Interviewer: The target is the energy transducer TonB from Micrococcaceae.

Target sequence: MIRPLPVRKFADLLPASTYRYPAKTTDRTTPGRPASGARHEAGEAARREEVAHVQTIVRLVALAAFESMSGVRPVHQLARWLEASQYEKLRCRVALINATQPDDGSRSHRNTSIRRTRLCPVATGAYEASLVVAENNRVRAAALRVERRHGHWTVVDLQLG

Starting minibinder: MRYLIQLLDEDGRLLAEREVDADDSPDAIQRAFDSLMDEAQRYDLPDEVFAVLALIQARIARGERFPGPVTAPGVRVVPRPDR

Folding the sequences together gives this model.
């Protein structure tokens, strides 16, 4: 019997319903704001909220990608977050790992944990991310490019180290 | 284009380096970066070095060029023209 994996649904790992994209870079709707510096501060707050939101997404997507490579997560759960070409690339890599690596179910279940996340804006609506994860006795890393498309963030490039 | 990817200590001293040919097979490029990651682990380098290496690999895999030398914490990329 294949040991059931205690992996939660991918959607349960993302803060989809509790995070709202801060689209109000000009949310100076309160009359009587005293200083012009408040507009500058509001723009920076909206940017920080977007960065925090995107950082959460990249952390969960990268973790799920490493989990799918280790066999603890069905890769199809990532399909809606990855551009089609990147999803197919990951799916093929997972299939190759599964075909070539004997697995008794216990060795691939050492927890993958994120040690570091870095996010860099590269254009309006685009970020480049890097993550460092611990896996067994090895440090691994991932690089992602994430773009806002049709009101949501999509991973358009995924490099797993 | 070929690149020399260098690992540096905090004083800027060279610890290890590998040549990476962007036109090589994906397996050859991956082996070079796996070897750099192994050296980074051997020298107990900070986590940021691993993150930077992944970013460099991703850009090379996308066909993006580094037009001149680039230094990030613990890593230097030196473009080497094809000759």
């Amino acid at each position: 019997m294949i040991r059931p994996l205690p992996v939660r649904k991918f959607a349960d790992l993302l803060p989809a319903s509790t995070y709202r994209y801060p689209a109000k870079t000009t949310d100076r709707t309160t009359p009587g704001r005293p200083a012009s510096g408040a507009r500058h501060e509001a723009g920076e707050a909206a940017r920080r909220e977007e960065v925090a939101h995107v950082q959460t997404i990249v952390r969960l997507v990268a973790l799920a990608a490493f989990e799918s490579m280790s066999g603890v997560r069905p890769v199809h759960q990532l399909a809606r977050w990855l551009e089609a070409s990147q999803y197919e690339k990951l799916r093929c890599r997972v299939a190759l790992i599964n075909a070539t690596q004997p697995d008794d179910g216990s060795r691939s279940h050492r927890n993958t944990s994120i040690r570091r996340t870095r996010l860099c804006p590269v254009a309006t609506g685009a970020y480049e991310a890097s993550l460092v994860v611990a896996e067994n006795n090895r440090v691994r890393a991932a690089a992602l490019r994430v773009e806002r498309r049709h009101g949501h963030w999509t991973v358009v490039d995924l490099q797993l180290g | 284009m070929r690149y020399l990817i260098q690992l540096l200590d905090e004083d800027g001293r060279l610890l290890a380096e590998r040549e990476v040919d962007a036109d090589d097979s994906p397996d050859a490029i991956q082996r070079a970066f796996d070897s750099l990651m192994d050296e980074a682990q051997r020298y107990d380098l900070p986590d940021e070095v691993f993150a930077v290496l992944a970013l460099i690999q991703a850009r090379i895999a996308r066909g993006e060029r580094f037009p001149g030398p680039v230094t990030a914490p613990g890593v230097r990329v030196v473009p080497r023209p094809d000759r």

Designer: Every structure and binding outcome here is predicted from modelled complexes, not measured.

Interviewer: With the binder mutations D47R, Q57N and R62K, is binding tightened or loosened?

Designer: Greatly loosened, by the prediction. All three sit in helix 2, where D47 forms a salt bridge with target R115, Q57 rests against target Q159, and R62 pairs with target E128 and D157. The mutant has no reliable pose. Arginine at 47 plausibly turns attraction into repulsion, though its effect isn't isolated. The starting design remains our baseline for comparison.

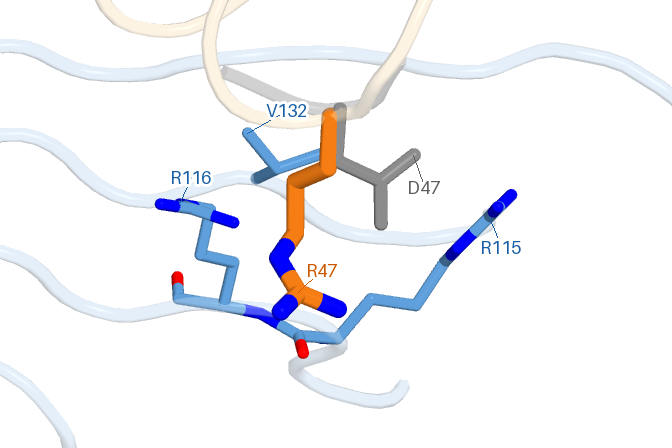
D47R overlaid on the starting pose near target R115, R116 and V132, with the old side chain gray, the new one orange and target residues blue. Each close-up shows one of several predicted models, with close polar atoms joined by dashes; the text follows the consensus of the predictions, so the two can differ.

Interviewer: Do Q30E, D47H and R62Q bring a gain in affinity?

Designer: No, predicted affinity falls sharply. Q30, in helix 1, only grazes target Q159 and L160, but the other two mutations replace charged residues that make salt bridges. Losing those pairings may be why the mutant cannot be placed with confidence.

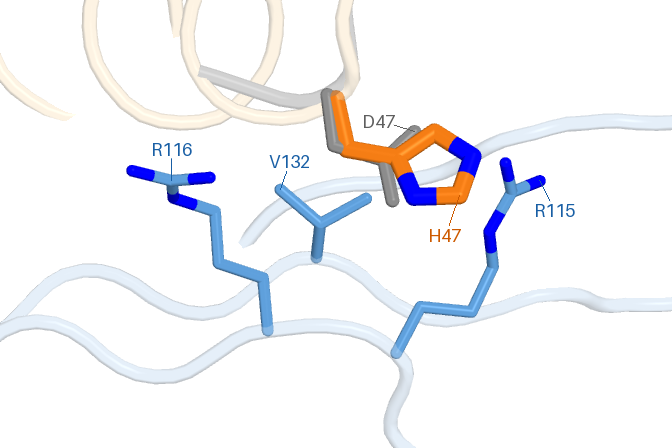
D47H overlaid on the starting pose, with target R115, R116 and V132.

Interviewer: Compare Q57N alone with the baseline: which binds more tightly?

Designer: The mutant is predicted to, and it becomes the baseline. Its shorter amide still lies against target Q159. Binder I56 and R59 gain contact with target F10, and binder Q30 hydrogen-bonds to the backbone of target L160, although binder E48 loses its bridge to target R116. The shorter side chain may let the helix settle more favorably.

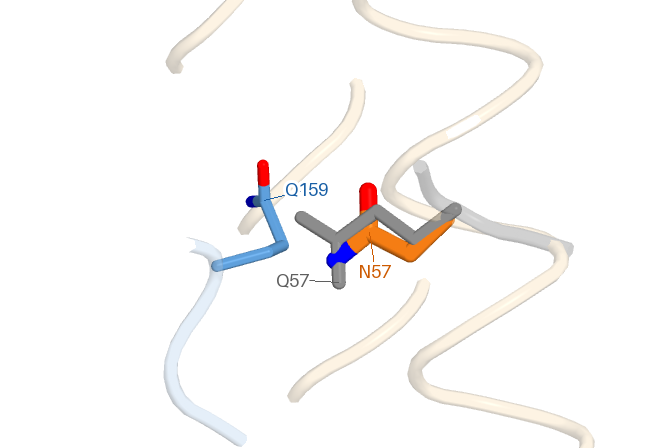
Q57N beside target Q159, with the earlier binder overlaid on the mutant's pose.

Interviewer: Tell me whether A54T with T71V leaves binding better or worse.

Designer: Better, as modelled, and both carry forward. In helix 2, A54 touches target A141 and A142; the larger threonine also reaches A143 and Q159. In strand 3, V71 keeps threonine's packing against target V7 and K9 and its backbone hydrogen bonds with R8 and F10. Fuller packing at 54 is a plausible cause, but valine's preference for strands could also contribute.

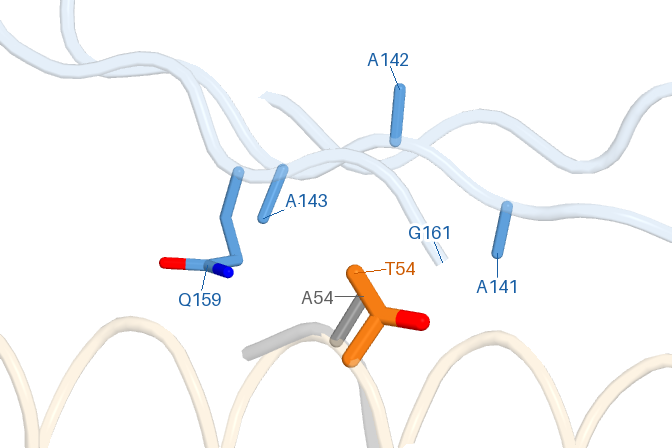
A54T among target A141, A142, A143, Q159 and G161.

Interviewer: Do P26E, Q41N and I56L tighten or loosen binding?

Designer: They loosen it considerably in the prediction. Position 26, in helix 1, has no lasting contact either way. Binder Q41 lies against target R138 and V139 and hydrogen-bonds to the V139 backbone, whereas N41 only brushes them. Leucine at 56 loses isoleucine's contact with target F10. The binder shifts, and its D38 bridge to target R138 disappears. No single mutation can be blamed.

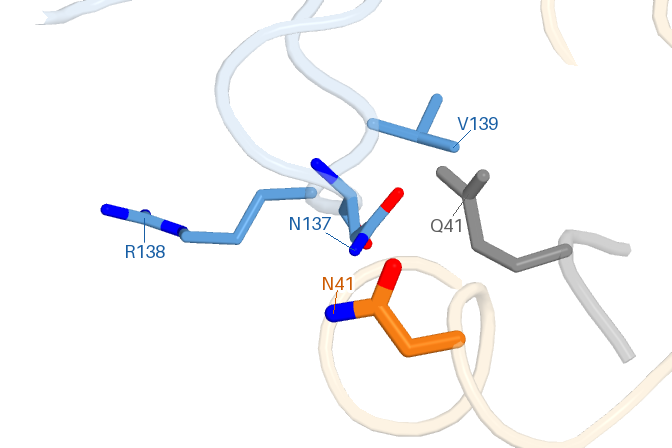
Q41N near target N137, R138 and V139, with the earlier binder overlaid on the mutant's pose.

Interviewer: Is A51L a gain-of-affinity mutation?

Designer: No, computed affinity drops steeply. A51, in helix 2, lightly touches target S130, V132 and A141. Leucine presses against S130 and V132, and binder E48 regains its bridge to target R116, but binder T54 loses target Q159. I infer that extra bulk here disturbs the seating of the helix.

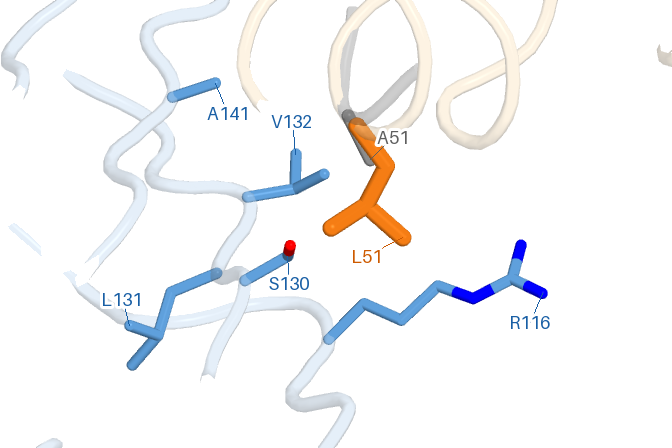
A51L with target R116, S130, L131, V132 and A141.

Interviewer: Which binds more tightly, the baseline or a mutant with P26E, Q30R and Q41N?

Designer: The baseline, by a wide predicted margin. None of the new residues holds a stable contact, so the hydrogen bonds from binder Q30 to target Q159 and from binder Q41 to target V139 vanish. The binder moves, bringing its L8 and E10 to target R118 and pairing E10 with target R116. That apparently fails to compensate for the lost helix 1 contacts.

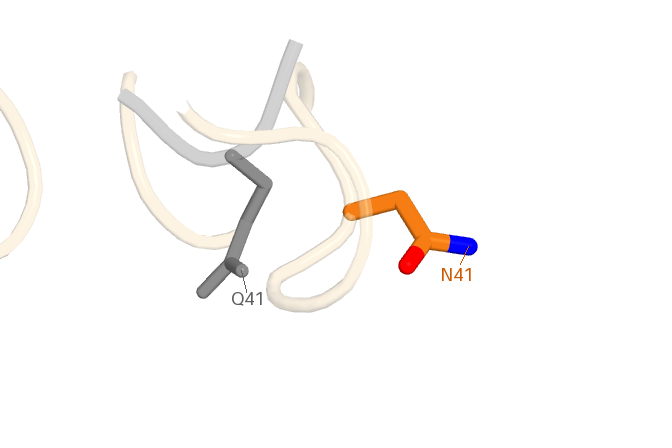
Q41N with the earlier binder overlaid on the mutant's pose, and no target residue near enough to draw.

Interviewer: Is binding better or worse with A28S and A51L?

Designer: Much worse, the prediction says, with no dependable pose. A28, in helix 1, has no regular contact in the baseline. Since A51L is harmful alone, crowding near target S130 and V132 is the likelier cause.

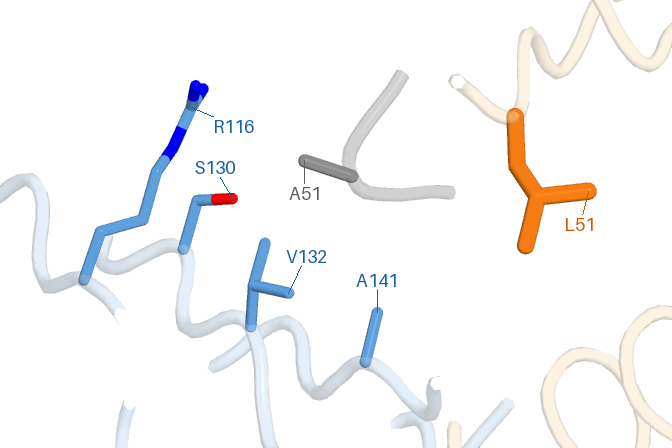
A51L overlaid on the baseline pose, with target R116, S130, V132 and A141.

Interviewer: With Q30R, Q41N and V52D, is binding tightened or loosened?

Designer: Tightened, by the look of the model, and all three enter the baseline. Here N41 keeps glutamine's contacts with target R138 and V139, including the backbone hydrogen bond. D52, in helix 2, lies against target F10 as valine does. R30 gives up a hydrogen bond to target Q159 and sits near the similarly charged target R93. Those contacts don't explain the gain, though new packing elsewhere may contribute: binder M37 meets target R140, and binder R59 meets target P15.

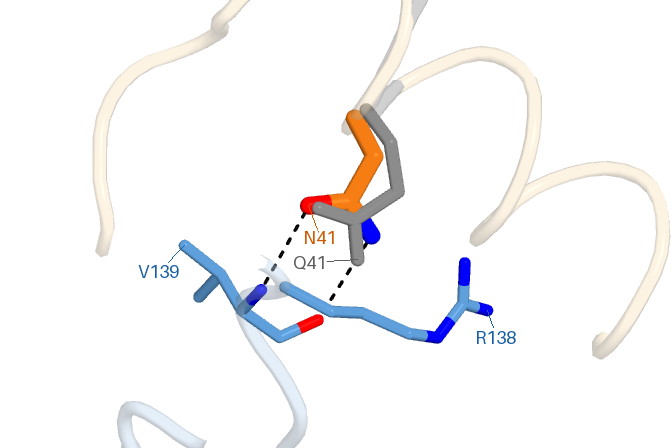
Q41N beside target R138 and V139.

Interviewer: Do D38E, D52W and T54E raise affinity?

Designer: No, they are predicted to reduce it greatly. Lengthening the acid at 38 in helix 1 loses the bridge to target R138, despite preserving the charge. W52 keeps target F10 and adds A11 and R118. E54 puts a charge against target A141 through A143 and loses Q159. The broken bridge and the cost of burying an acid could both matter.

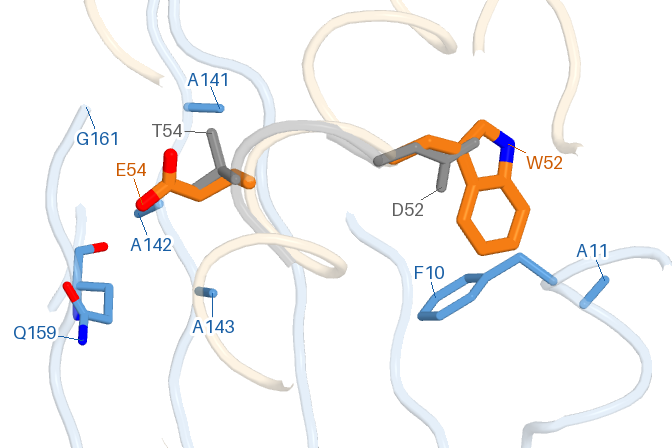
T54E and D52W with target F10, A11, A141 through A143, Q159 and G161.

Interviewer: Compare E64L plus P69Y with the baseline: which binds more tightly?

Designer: The baseline is expected to. Both are loop positions. E64 rests on target P15 and hydrogen-bonds to the A16 backbone, while leucine does neither. Y69 keeps proline's contacts with target L5, V7 and R8 and adds a backbone hydrogen bond to P6. The loss at 64 may outweigh that addition.

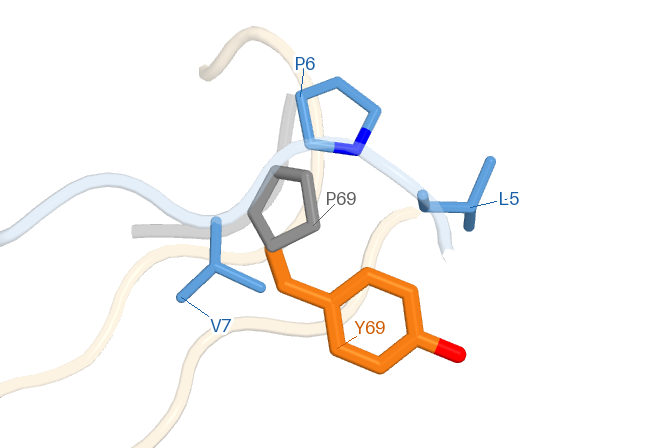
P69Y beside target L5, P6 and V7.

Interviewer: Tell me whether E64K leaves binding better or worse.

Designer: Worse, as computed. Lysine also loses target P15 and A16, and binder R59 lets go of target F10 and the L13 backbone. This single mutation suggests that glutamate, which can accept a backbone hydrogen bond, helps anchor the loop.

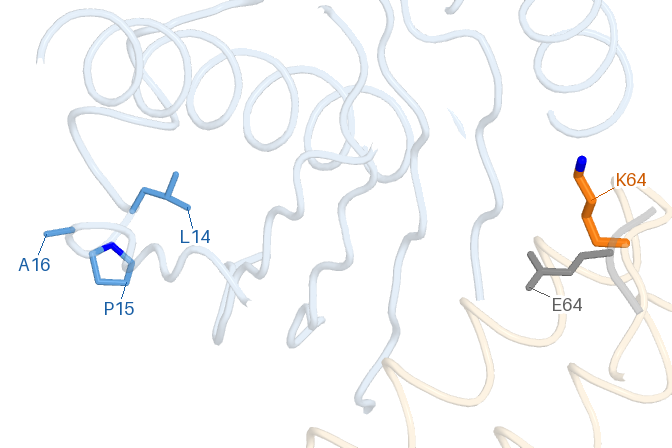
E64K with target L14, P15 and A16.

Interviewer: Do D52Y and R62Y tighten or loosen binding?

Designer: Modelled binding is far looser. Position 52 trades target F10 for L14. Y62 hydrogen-bonds to target D157, but being neutral, it cannot reproduce arginine's bridges to E128 and D157. The pose changes, and binder T54 and L55 leave target A143. Either the added bulk or the lost charge could be responsible.

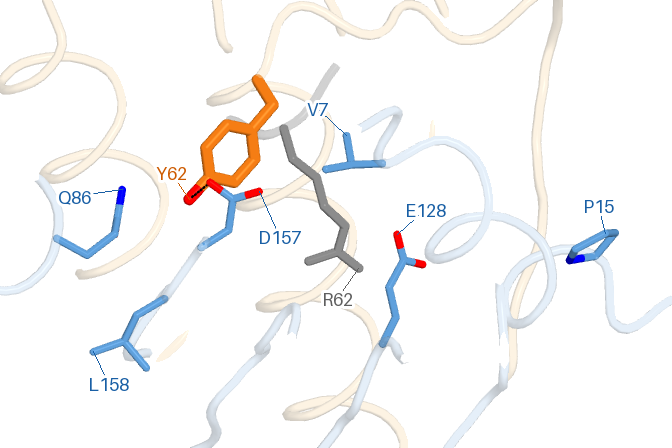
R62Y with target residues including P15, E128 and D157.

Interviewer: Is the combination of T54M, R62N and G68M a gain in affinity?

Designer: No, predicted affinity declines. M54 reaches target L160 and G161 but loses A143. In the loop, G68 skims target L5, whereas methionine lies against P6 and R8. N62 offers a hydrogen bond to target D157 in place of the salt bridges, a loss the new packing may not repay.

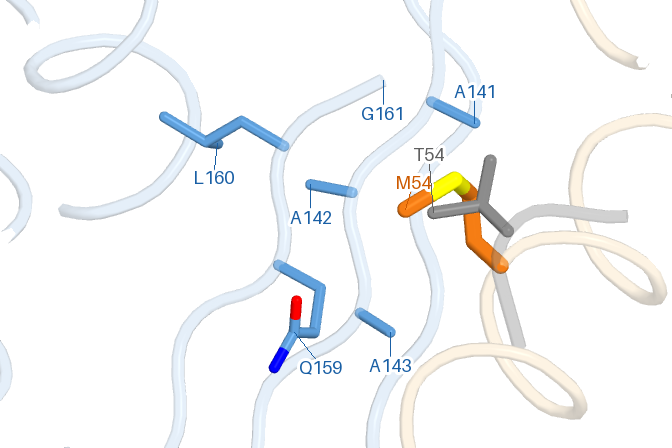
T54M among target A141 through A143 and Q159 through G161.

Interviewer: Between F50L and the baseline, which binds more tightly?

Designer: The baseline, and the computed gap is large. Both side chains sit against target V139 from helix 2, though binder R59 loses target P15. The contacts explain little; perhaps the aromatic ring fills the space or supports the helix better.

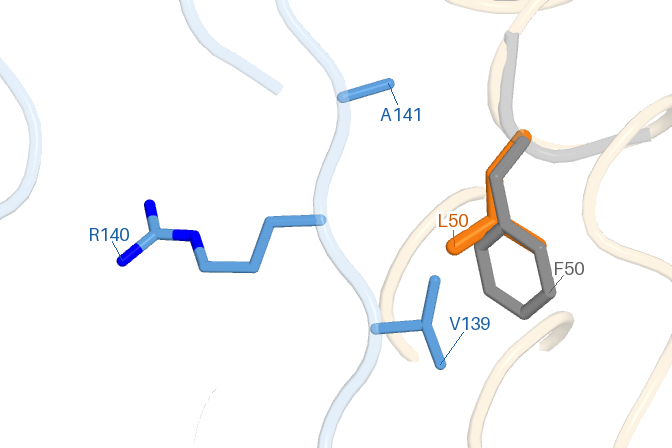
F50L beside target V139, R140 and A141.

Interviewer: Do M37Q, A51L and F66L leave binding better or worse?

Designer: Far worse, in the prediction. Q37, in helix 1, keeps methionine's contacts with target R140 and G161 and adds a hydrogen bond to the A141 backbone. L51 spreads over target R116, R118 and S130 through V132, while binder L55 loses target S130 and A143, again suggesting crowding. In the loop, L66 loses phenylalanine's hold on target F10 and L13.

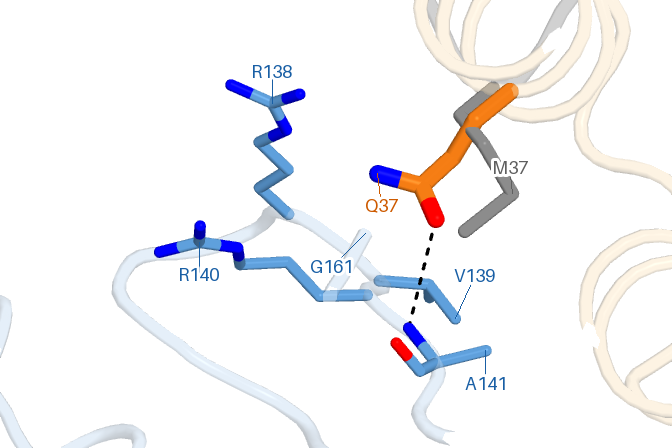
M37Q with target R138 through A141 and G161.

Interviewer: With E64H and F66A, is binding tightened or loosened?

Designer: Loosened, the model suggests. H64 loses target P15 and A16, and A66 loses target F10 and L13. Binder D52 and L55 also part from F10. The loop probably helps secure this patch, though the two mutations' shares can't be separated.

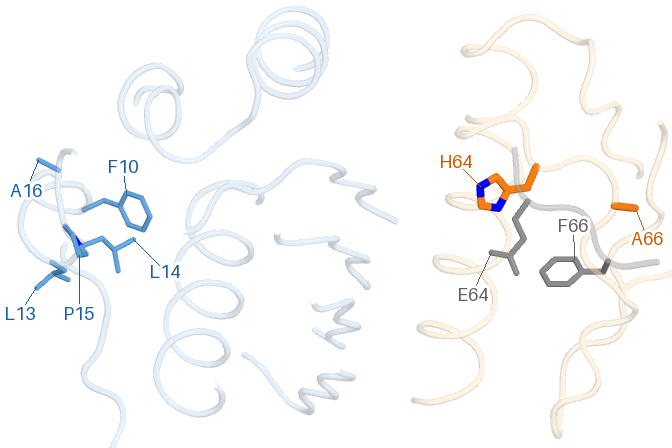
E64H and F66A with target F10 and L13 through A16.

Interviewer: Which design is best overall?

Designer: The one carrying Q30R, Q41N, V52D, A54T, Q57N and T71V. It has a confidently modelled interface and is predicted to bind far better than the start.

Final sequence: MRYLIQLLDEDGRLLAEREVDADDSPDAIRRAFDSLMDEANRYDLPDEVFADLTLINARIARGERFPGPVVAPGVRVVPRPDR

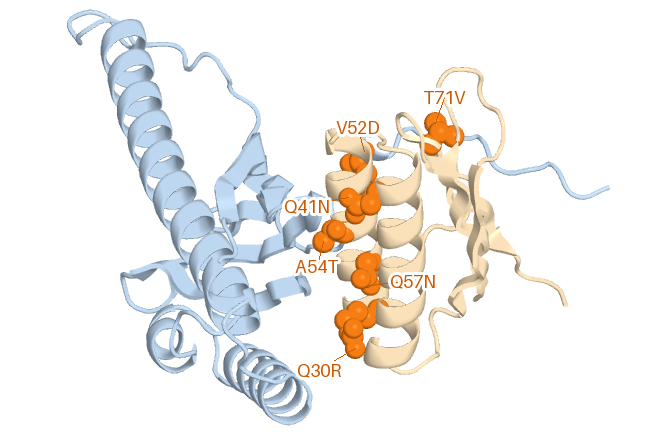
The final complex, with the target pale blue, the binder pale orange and side chains that differ from the start as orange spheres.

Interviewer: What does this target want from a binder?

Designer: The predictions favor matched charges: aspartates at binder 38 and 47 for target R138 and R115, and arginines at 59 and 62 for the target's acidic E128 and D157 patch. Mutants altering 38, 47 or 62 all fare worse, though always alongside other mutations.

Along helix 2, they favor a close fit, with aromatic F50, small A51 and short N57 each supported by a single mutation. Binder T54 and L55 cover the surface around target A143, while M37 and N41 hold the stretch from target R138 to R140. Against the target's N-terminal segment, they favor E64 as a hydrogen-bond acceptor, hydrophobic I56, F66 and V70 around target F10, and backbone pairing through binder 69 and 71.

They disfavor leucine at 50 or 51 and losing the glutamate at 64. Less certainly, they disfavor large aromatics at 52, long side chains at 54 and smaller ones at 66.